Reshaping an antibody interface with the antitoxin VapB45

An arginine in a loop of VapB45, an antitoxin from Microcystis, touches both variable domains of the starting antibody. The site also includes a second arginine, several hydrophobic side chains and acidic residues on helices.

Target sequence: MESRIHIHPDICNGRPVIAGTRIPVQTVMEFLGAGDSIEEVLEEYPSLNREDIYACMQFAARLMANHYEVRKIA

Starting antibody: VH: QVQLVQSGAEVKKPGASVKVSCKASGYRFTAYLINWMRQAPGQGLEWMGWIFPLDGDTTYADKFQGRVTFTLDTSISTAYMELSRLRSDDTAVYYCARGLDFQLGLAYWGQGTLVTVSS VL: DVVMTQSPLSLPVTLGQPASISCRSSQSLLDSDGNTYLHWYLQKPGQSPQLLIYLVSKRFSGVPDRFSGSGSGTDFTLKISRVEAEDVGVYYCMQDRKTPLTFGQGTKLEIK

All structures and effects on binding come from computation, and none has been tested by experiment. Numbering is sequential along each chain. Antibody residues are labeled VH or VL, and unlabeled residues belong to the target.

Initially, that loop arginine, Arg22, forms a salt bridge with VL Asp31, lies against VH Gln103 and VL Tyr37, and hydrogen-bonds to the CDR-L3 backbone. Each mutant is compared with the parent, the best design so far.

Swapping VH Ala31 to Lys in CDR-H1 is predicted to be damaging. The alanine nestles against Phe31, Glu44 and Tyr45, with its backbone hydrogen-bonded to Tyr45. The mutant cannot be placed reliably on the target, perhaps because lysine needs too much room.

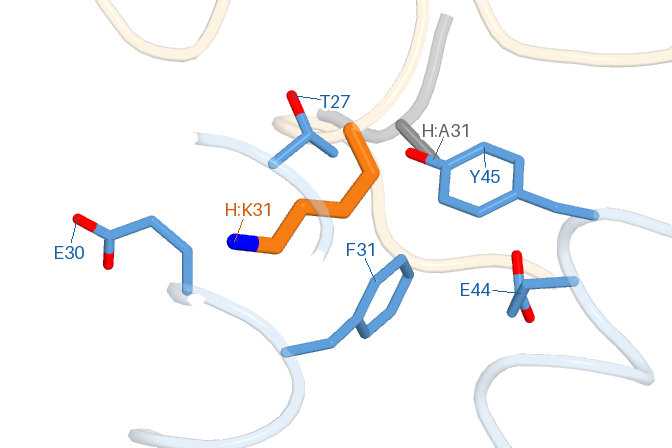
VH Ala31 to Lys, with the old side chain gray, the new one orange, and target residues including Phe31, Glu44 and Tyr45 blue. In every panel, a dashed line is a polar contact in that particular model; the discussion ignores those that don't recur across predictions.

With VH Asp101 to Ser and VL Asp96 to Lys together, predicted affinity decreases sharply. In the parent, the VH aspartate touches Ile23 and hydrogen-bonds to Ser47, while the VL aspartate's backbone bonds to Arg22. No dependable complex emerges. Lysine may repel Arg22, but the two swaps cannot be judged separately.

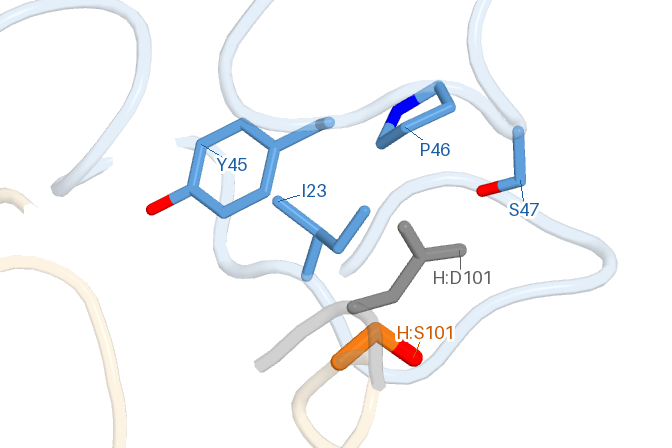
VH Asp101 to Ser, overlaid on the parent's pose near Ile23 and Ser47.

VL Arg97 to Leu, in CDR-L3, is predicted to be tolerated. The backbone hydrogen bonds to Arg22 from this position and VL Asp96 disappear. However, Arg22 gains a salt bridge with VL Asp33 and a hydrogen bond with VL Tyr37, which may compensate.

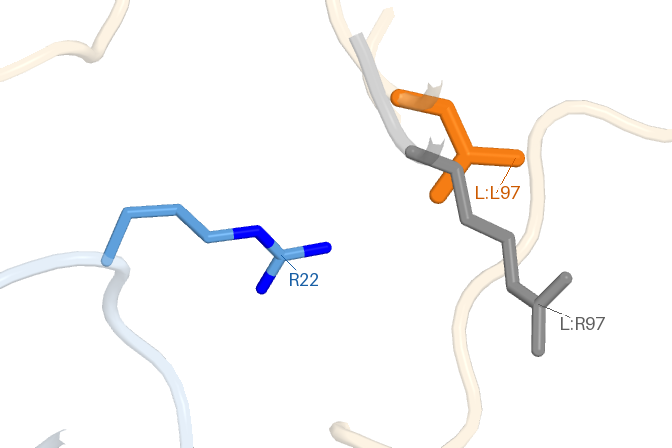
VL Arg97 to Leu beside Arg22.

Combining VH Tyr27 to Asn with VH Asp57 to Ile leaves predicted affinity about level. VH position 27 only grazes Glu44 in either form. Isoleucine gives up a salt bridge to Arg15, and VH Tyr32 loses its packing with Tyr45, suggesting that neither contact is essential here.

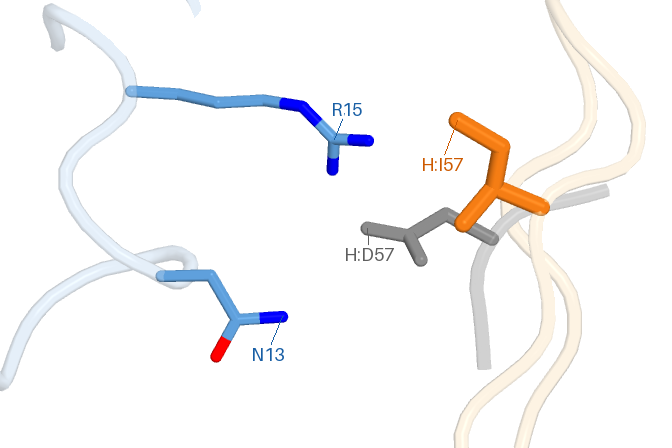
VH Asp57 to Ile near Asn13 and Arg15.

For VL Asn35 to Leu in CDR-L1, the predicted effect is neutral. A hydrogen bond to the Gly20 backbone gives way to packing against the same residue, and VH Leu54 gains contact with Thr27. The exchange appears to be an even one.

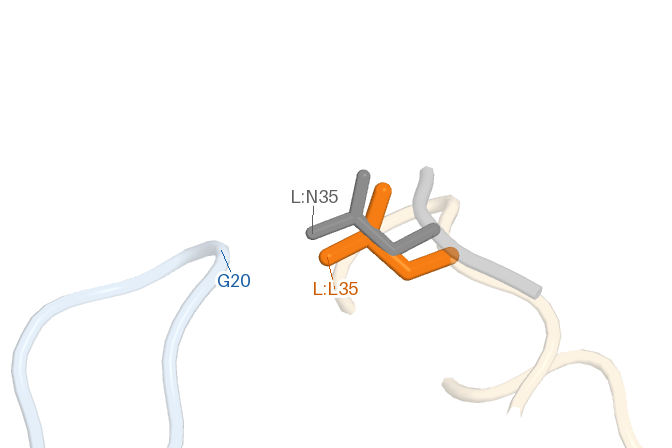
VL Asn35 to Leu beside Gly20.

VH Asp55 to Ala, in CDR-H2, is also predicted to be tolerated. Alanine loses the salt bridge to Arg15 and finds no lasting partner. Elsewhere, VH Arg28 gains a salt bridge to Glu44, while VH Tyr32 stops packing against Tyr45. Either bridge to Arg15 thus seems individually dispensable.

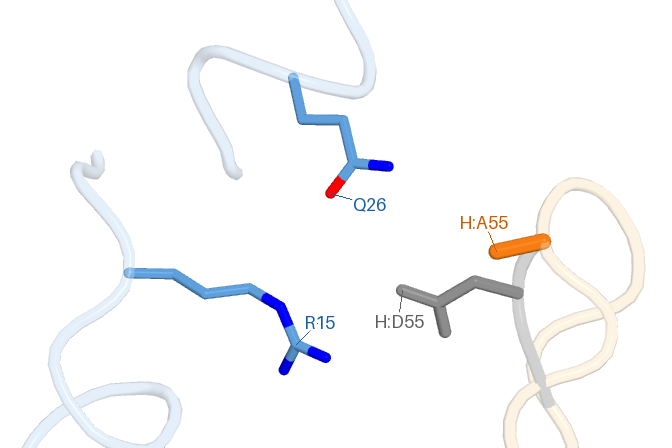
VH Asp55 to Ala near Arg15 and Gln26.

Predicted binding hardly changes with VH Asp101 to Asn in CDR-H3. The similarly sized amide stays against Ile23 but loses the Ser47 hydrogen bond. Neither that bond nor the negative charge appears to contribute much in this parent.

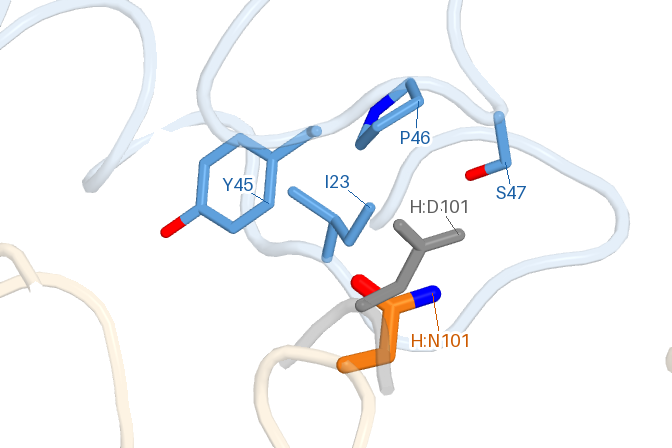
VH Asp101 to Asn near Ile23 and Ser47.

The swap of VH Thr30 to Asn has little predicted effect. Threonine merely brushes Phe31, whereas asparagine rests against it. A polar amide may gain little from meeting a hydrophobic residue.

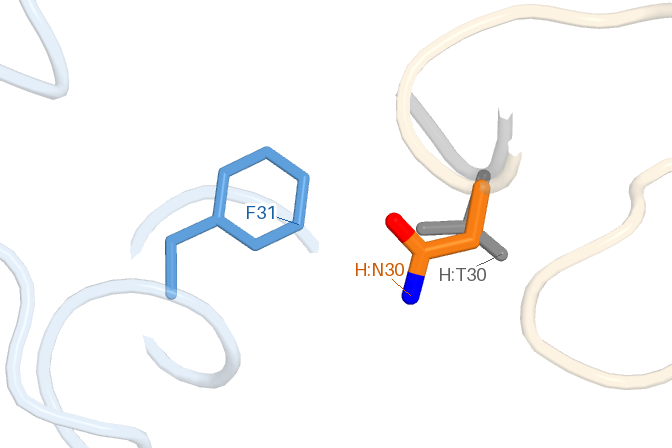
VH Thr30 to Asn beside Phe31.

VH Asp101 to Val is predicted to be tolerated. Valine gives up the Ser47 bond and lies against Arg22, Ile23 and Tyr45, while Arg22 gains a hydrogen bond to the VH Gln103 backbone and a salt bridge to VL Asp96. VH Ala31, however, loses its hold on Glu44 and Tyr45, so gains and losses may cancel.

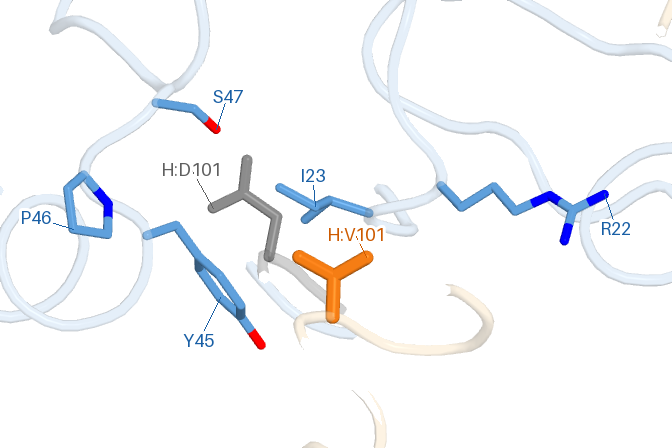
VH Asp101 to Val among Arg22, Ile23 and Tyr45.

Changing VH Leu54 to His leaves predicted affinity much as it was. Leucine leans on the helical Glu30, while histidine only skims Gln26, Thr27 and Glu30, so close packing here seems optional. The starting antibody is still the parent.

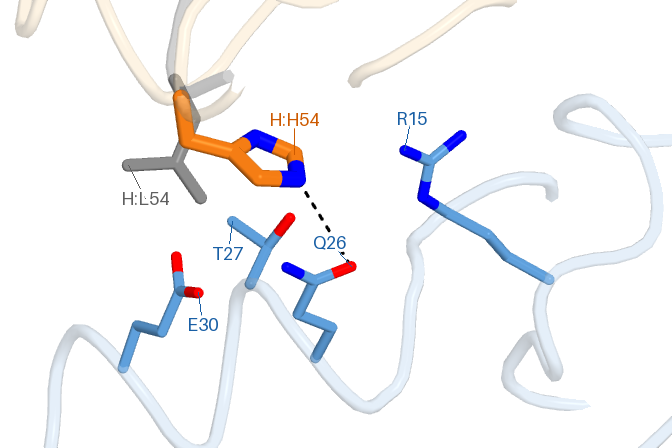
VH Leu54 to His near Gln26, Thr27 and Glu30.

VH Phe52 to Asn, in CDR-H2, is predicted to boost binding. Phenylalanine lies against Arg15, which the smaller asparagine scarcely reaches. VH Leu54 gains contact with Thr27, and VH Asp101 loses its Ser47 bond. Both changes also occur in neutral mutants, so the contacts do not explain the gain. This mutant becomes the parent.

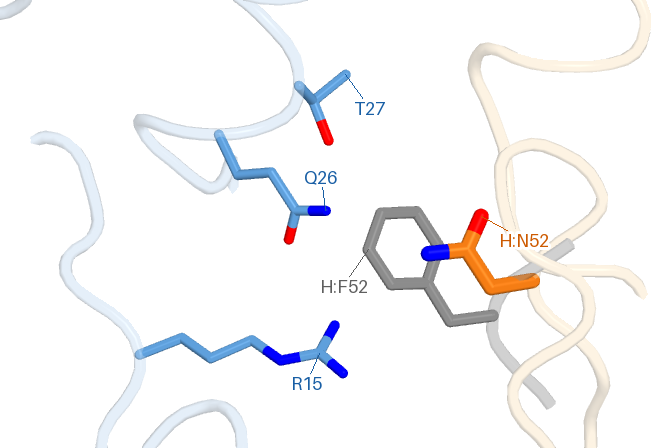
VH Phe52 to Asn near Arg15, Gln26 and Thr27.

For VH Gln103 to Asp in CDR-H3, the predicted effect is negative. Aspartate keeps glutamine's packing with Arg22 and adds a salt bridge to it, and VL Asp96 gains one too. But Arg22 loses its bridge to VL Asp31 and its bond to the VL Arg97 backbone, and VL Asp33 no longer rests on Gly20. The new acid may displace existing partners, and the swap is set aside.

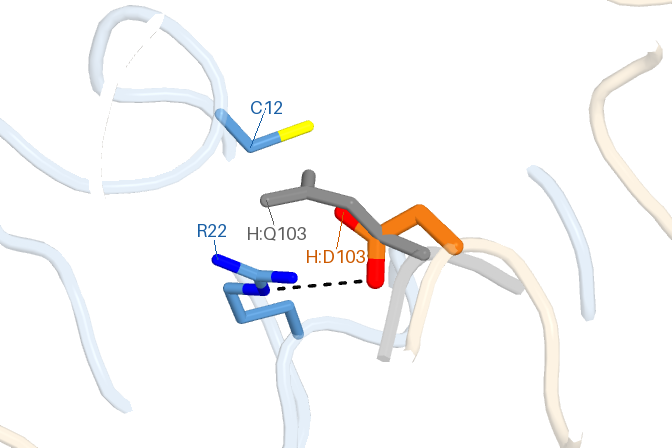
VH Gln103 to Asp near Cys12 and Arg22.

Together, VH Asp101 to Glu and VL Tyr37 to Leu are predicted to be advantageous. Glutamate, longer by one methylene, keeps the Ile23 contact and regains the Ser47 hydrogen bond, while leucine takes tyrosine's place against Arg22. In CDR-L1, VL Ser32 switches its hydrogen bonding from His6 to Asp10, and VL Asp33 takes up His6. VH Arg28 loses its packing with Glu44, and VH Asp57 its bridge to Arg15. This comparison cannot apportion the credit, and both swaps pass into the parent.

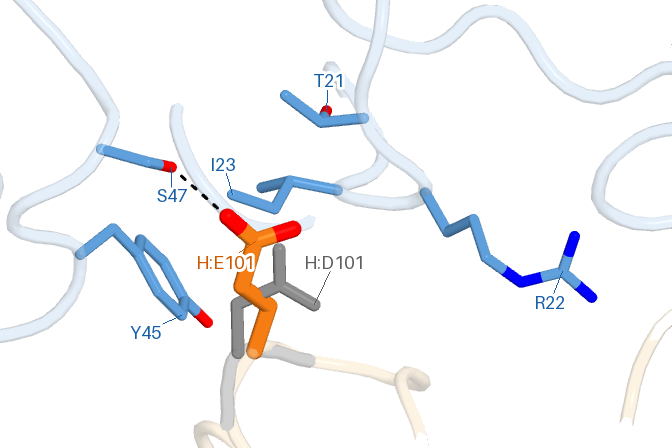
VH Asp101 to Glu near Arg22, Ile23 and Ser47.

VL Asp96 to Asn is predicted to diminish binding greatly. The aspartate is now only in marginal contact with Arg22, yet the mutant has no convincing position on the target. Direct contacts do not account for this. Since the amide preserves size, negative charge may matter here, which would also fit the earlier mutant carrying lysine.

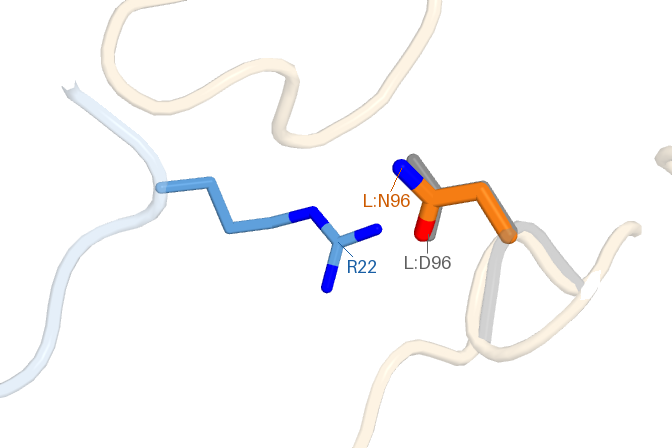
VL Asp96 to Asn, overlaid on the parent's pose beside Arg22.

On returning VH Glu101 to Asp, predicted affinity decreases. The shorter acid still meets Ile23 but loses Ser47. This isolates a benefit of glutamate when VL Leu37 is present, probably from its reach, since the charge is unchanged. The parent keeps glutamate.

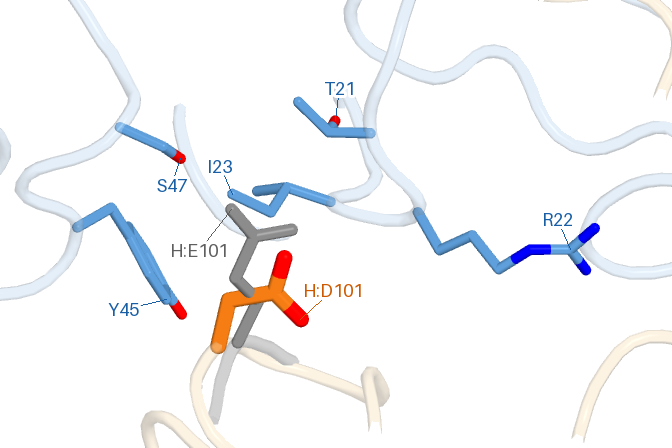
VH Glu101 to Asp near Arg22, Ile23 and Ser47.

When VH Gln103 to Asp is made in the present parent, predicted affinity increases greatly. Here glutamine only grazes Cys12 and Arg22, whereas aspartate packs against Cys12 and forms a salt bridge with Arg22. VH Phe102 also gains contact with Cys12, and nothing is lost elsewhere. The two parents that receive this swap differ only at VH 101 and VL 37, so those changes presumably let Arg22 accept another acid without releasing its partners. The swap is kept.

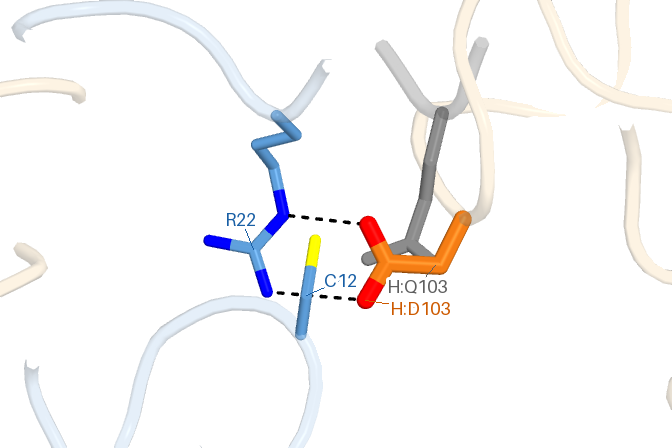
VH Gln103 to Asp beside Cys12 and Arg22.

VL Arg97 to Tyr has a strongly negative predicted effect. In this parent, the arginine packs against Asp10 and forms a salt bridge with it. Tyrosine keeps the packing but offers only a neutral hydrogen bond, suggesting that the charge pair matters. Leucine's earlier tolerance fits, because the starting antibody lacks this bridge.

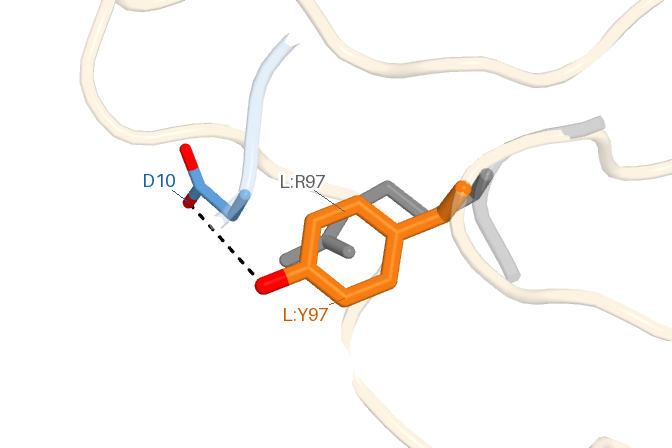
VL Arg97 to Tyr beside Asp10.

The best design overall carries VH Phe52 to Asn, VH Asp101 to Glu, VH Gln103 to Asp and VL Tyr37 to Leu. Its interface is modeled with confidence, and its predicted binding is far better than that of the starting antibody.

Final antibody: VH: QVQLVQSGAEVKKPGASVKVSCKASGYRFTAYLINWMRQAPGQGLEWMGWINPLDGDTTYADKFQGRVTFTLDTSISTAYMELSRLRSDDTAVYYCARGLEFDLGLAYWGQGTLVTVSS VL: DVVMTQSPLSLPVTLGQPASISCRSSQSLLDSDGNTLLHWYLQKPGQSPQLLIYLVSKRFSGVPDRFSGSGSGTDFTLKISRVEAEDVGVYYCMQDRKTPLTFGQGTKLEIK

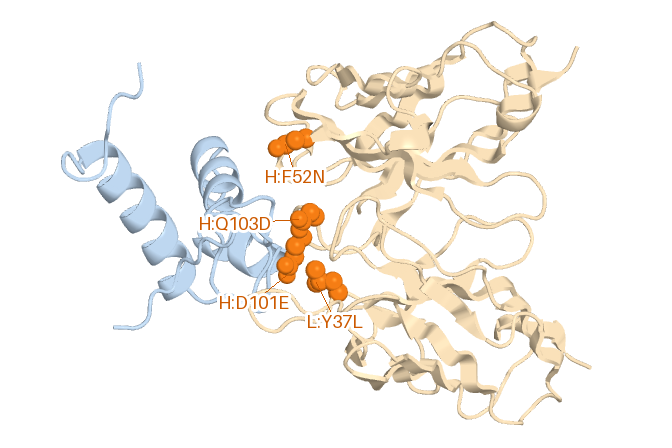
The whole final complex, with the target pale blue, the antibody pale orange and the altered side chains as orange spheres.

The predictions favor a binder that surrounds Arg22 with acids and close packing. VH Asp103 and VL Asp31 supply salt bridges, while VH Leu104 and VL Leu37 lie alongside. At VH 101, glutamate is preferred to aspartate, and in the final complex it touches Ile23 and bonds to the Arg22 backbone instead of Ser47. A small polar residue is favored over phenylalanine at VH 52, and a positive one at VL 97, opposite Asp10. Although never varied, VH Phe102 provides aromatic packing with Cys12, Arg15 and Pro24, and VL Ser32 and VL Asp33 provide hydrogen bonds to Asp10 and His6.

Individual salt bridges to Arg15 appear optional. The predictions argue against lysine at VH 31, against removing the acid at VL 96, and against breaking the charge pair with Asp10 once it forms. They favor an added acid beside Arg22 only where the arginine's existing partners stay in place.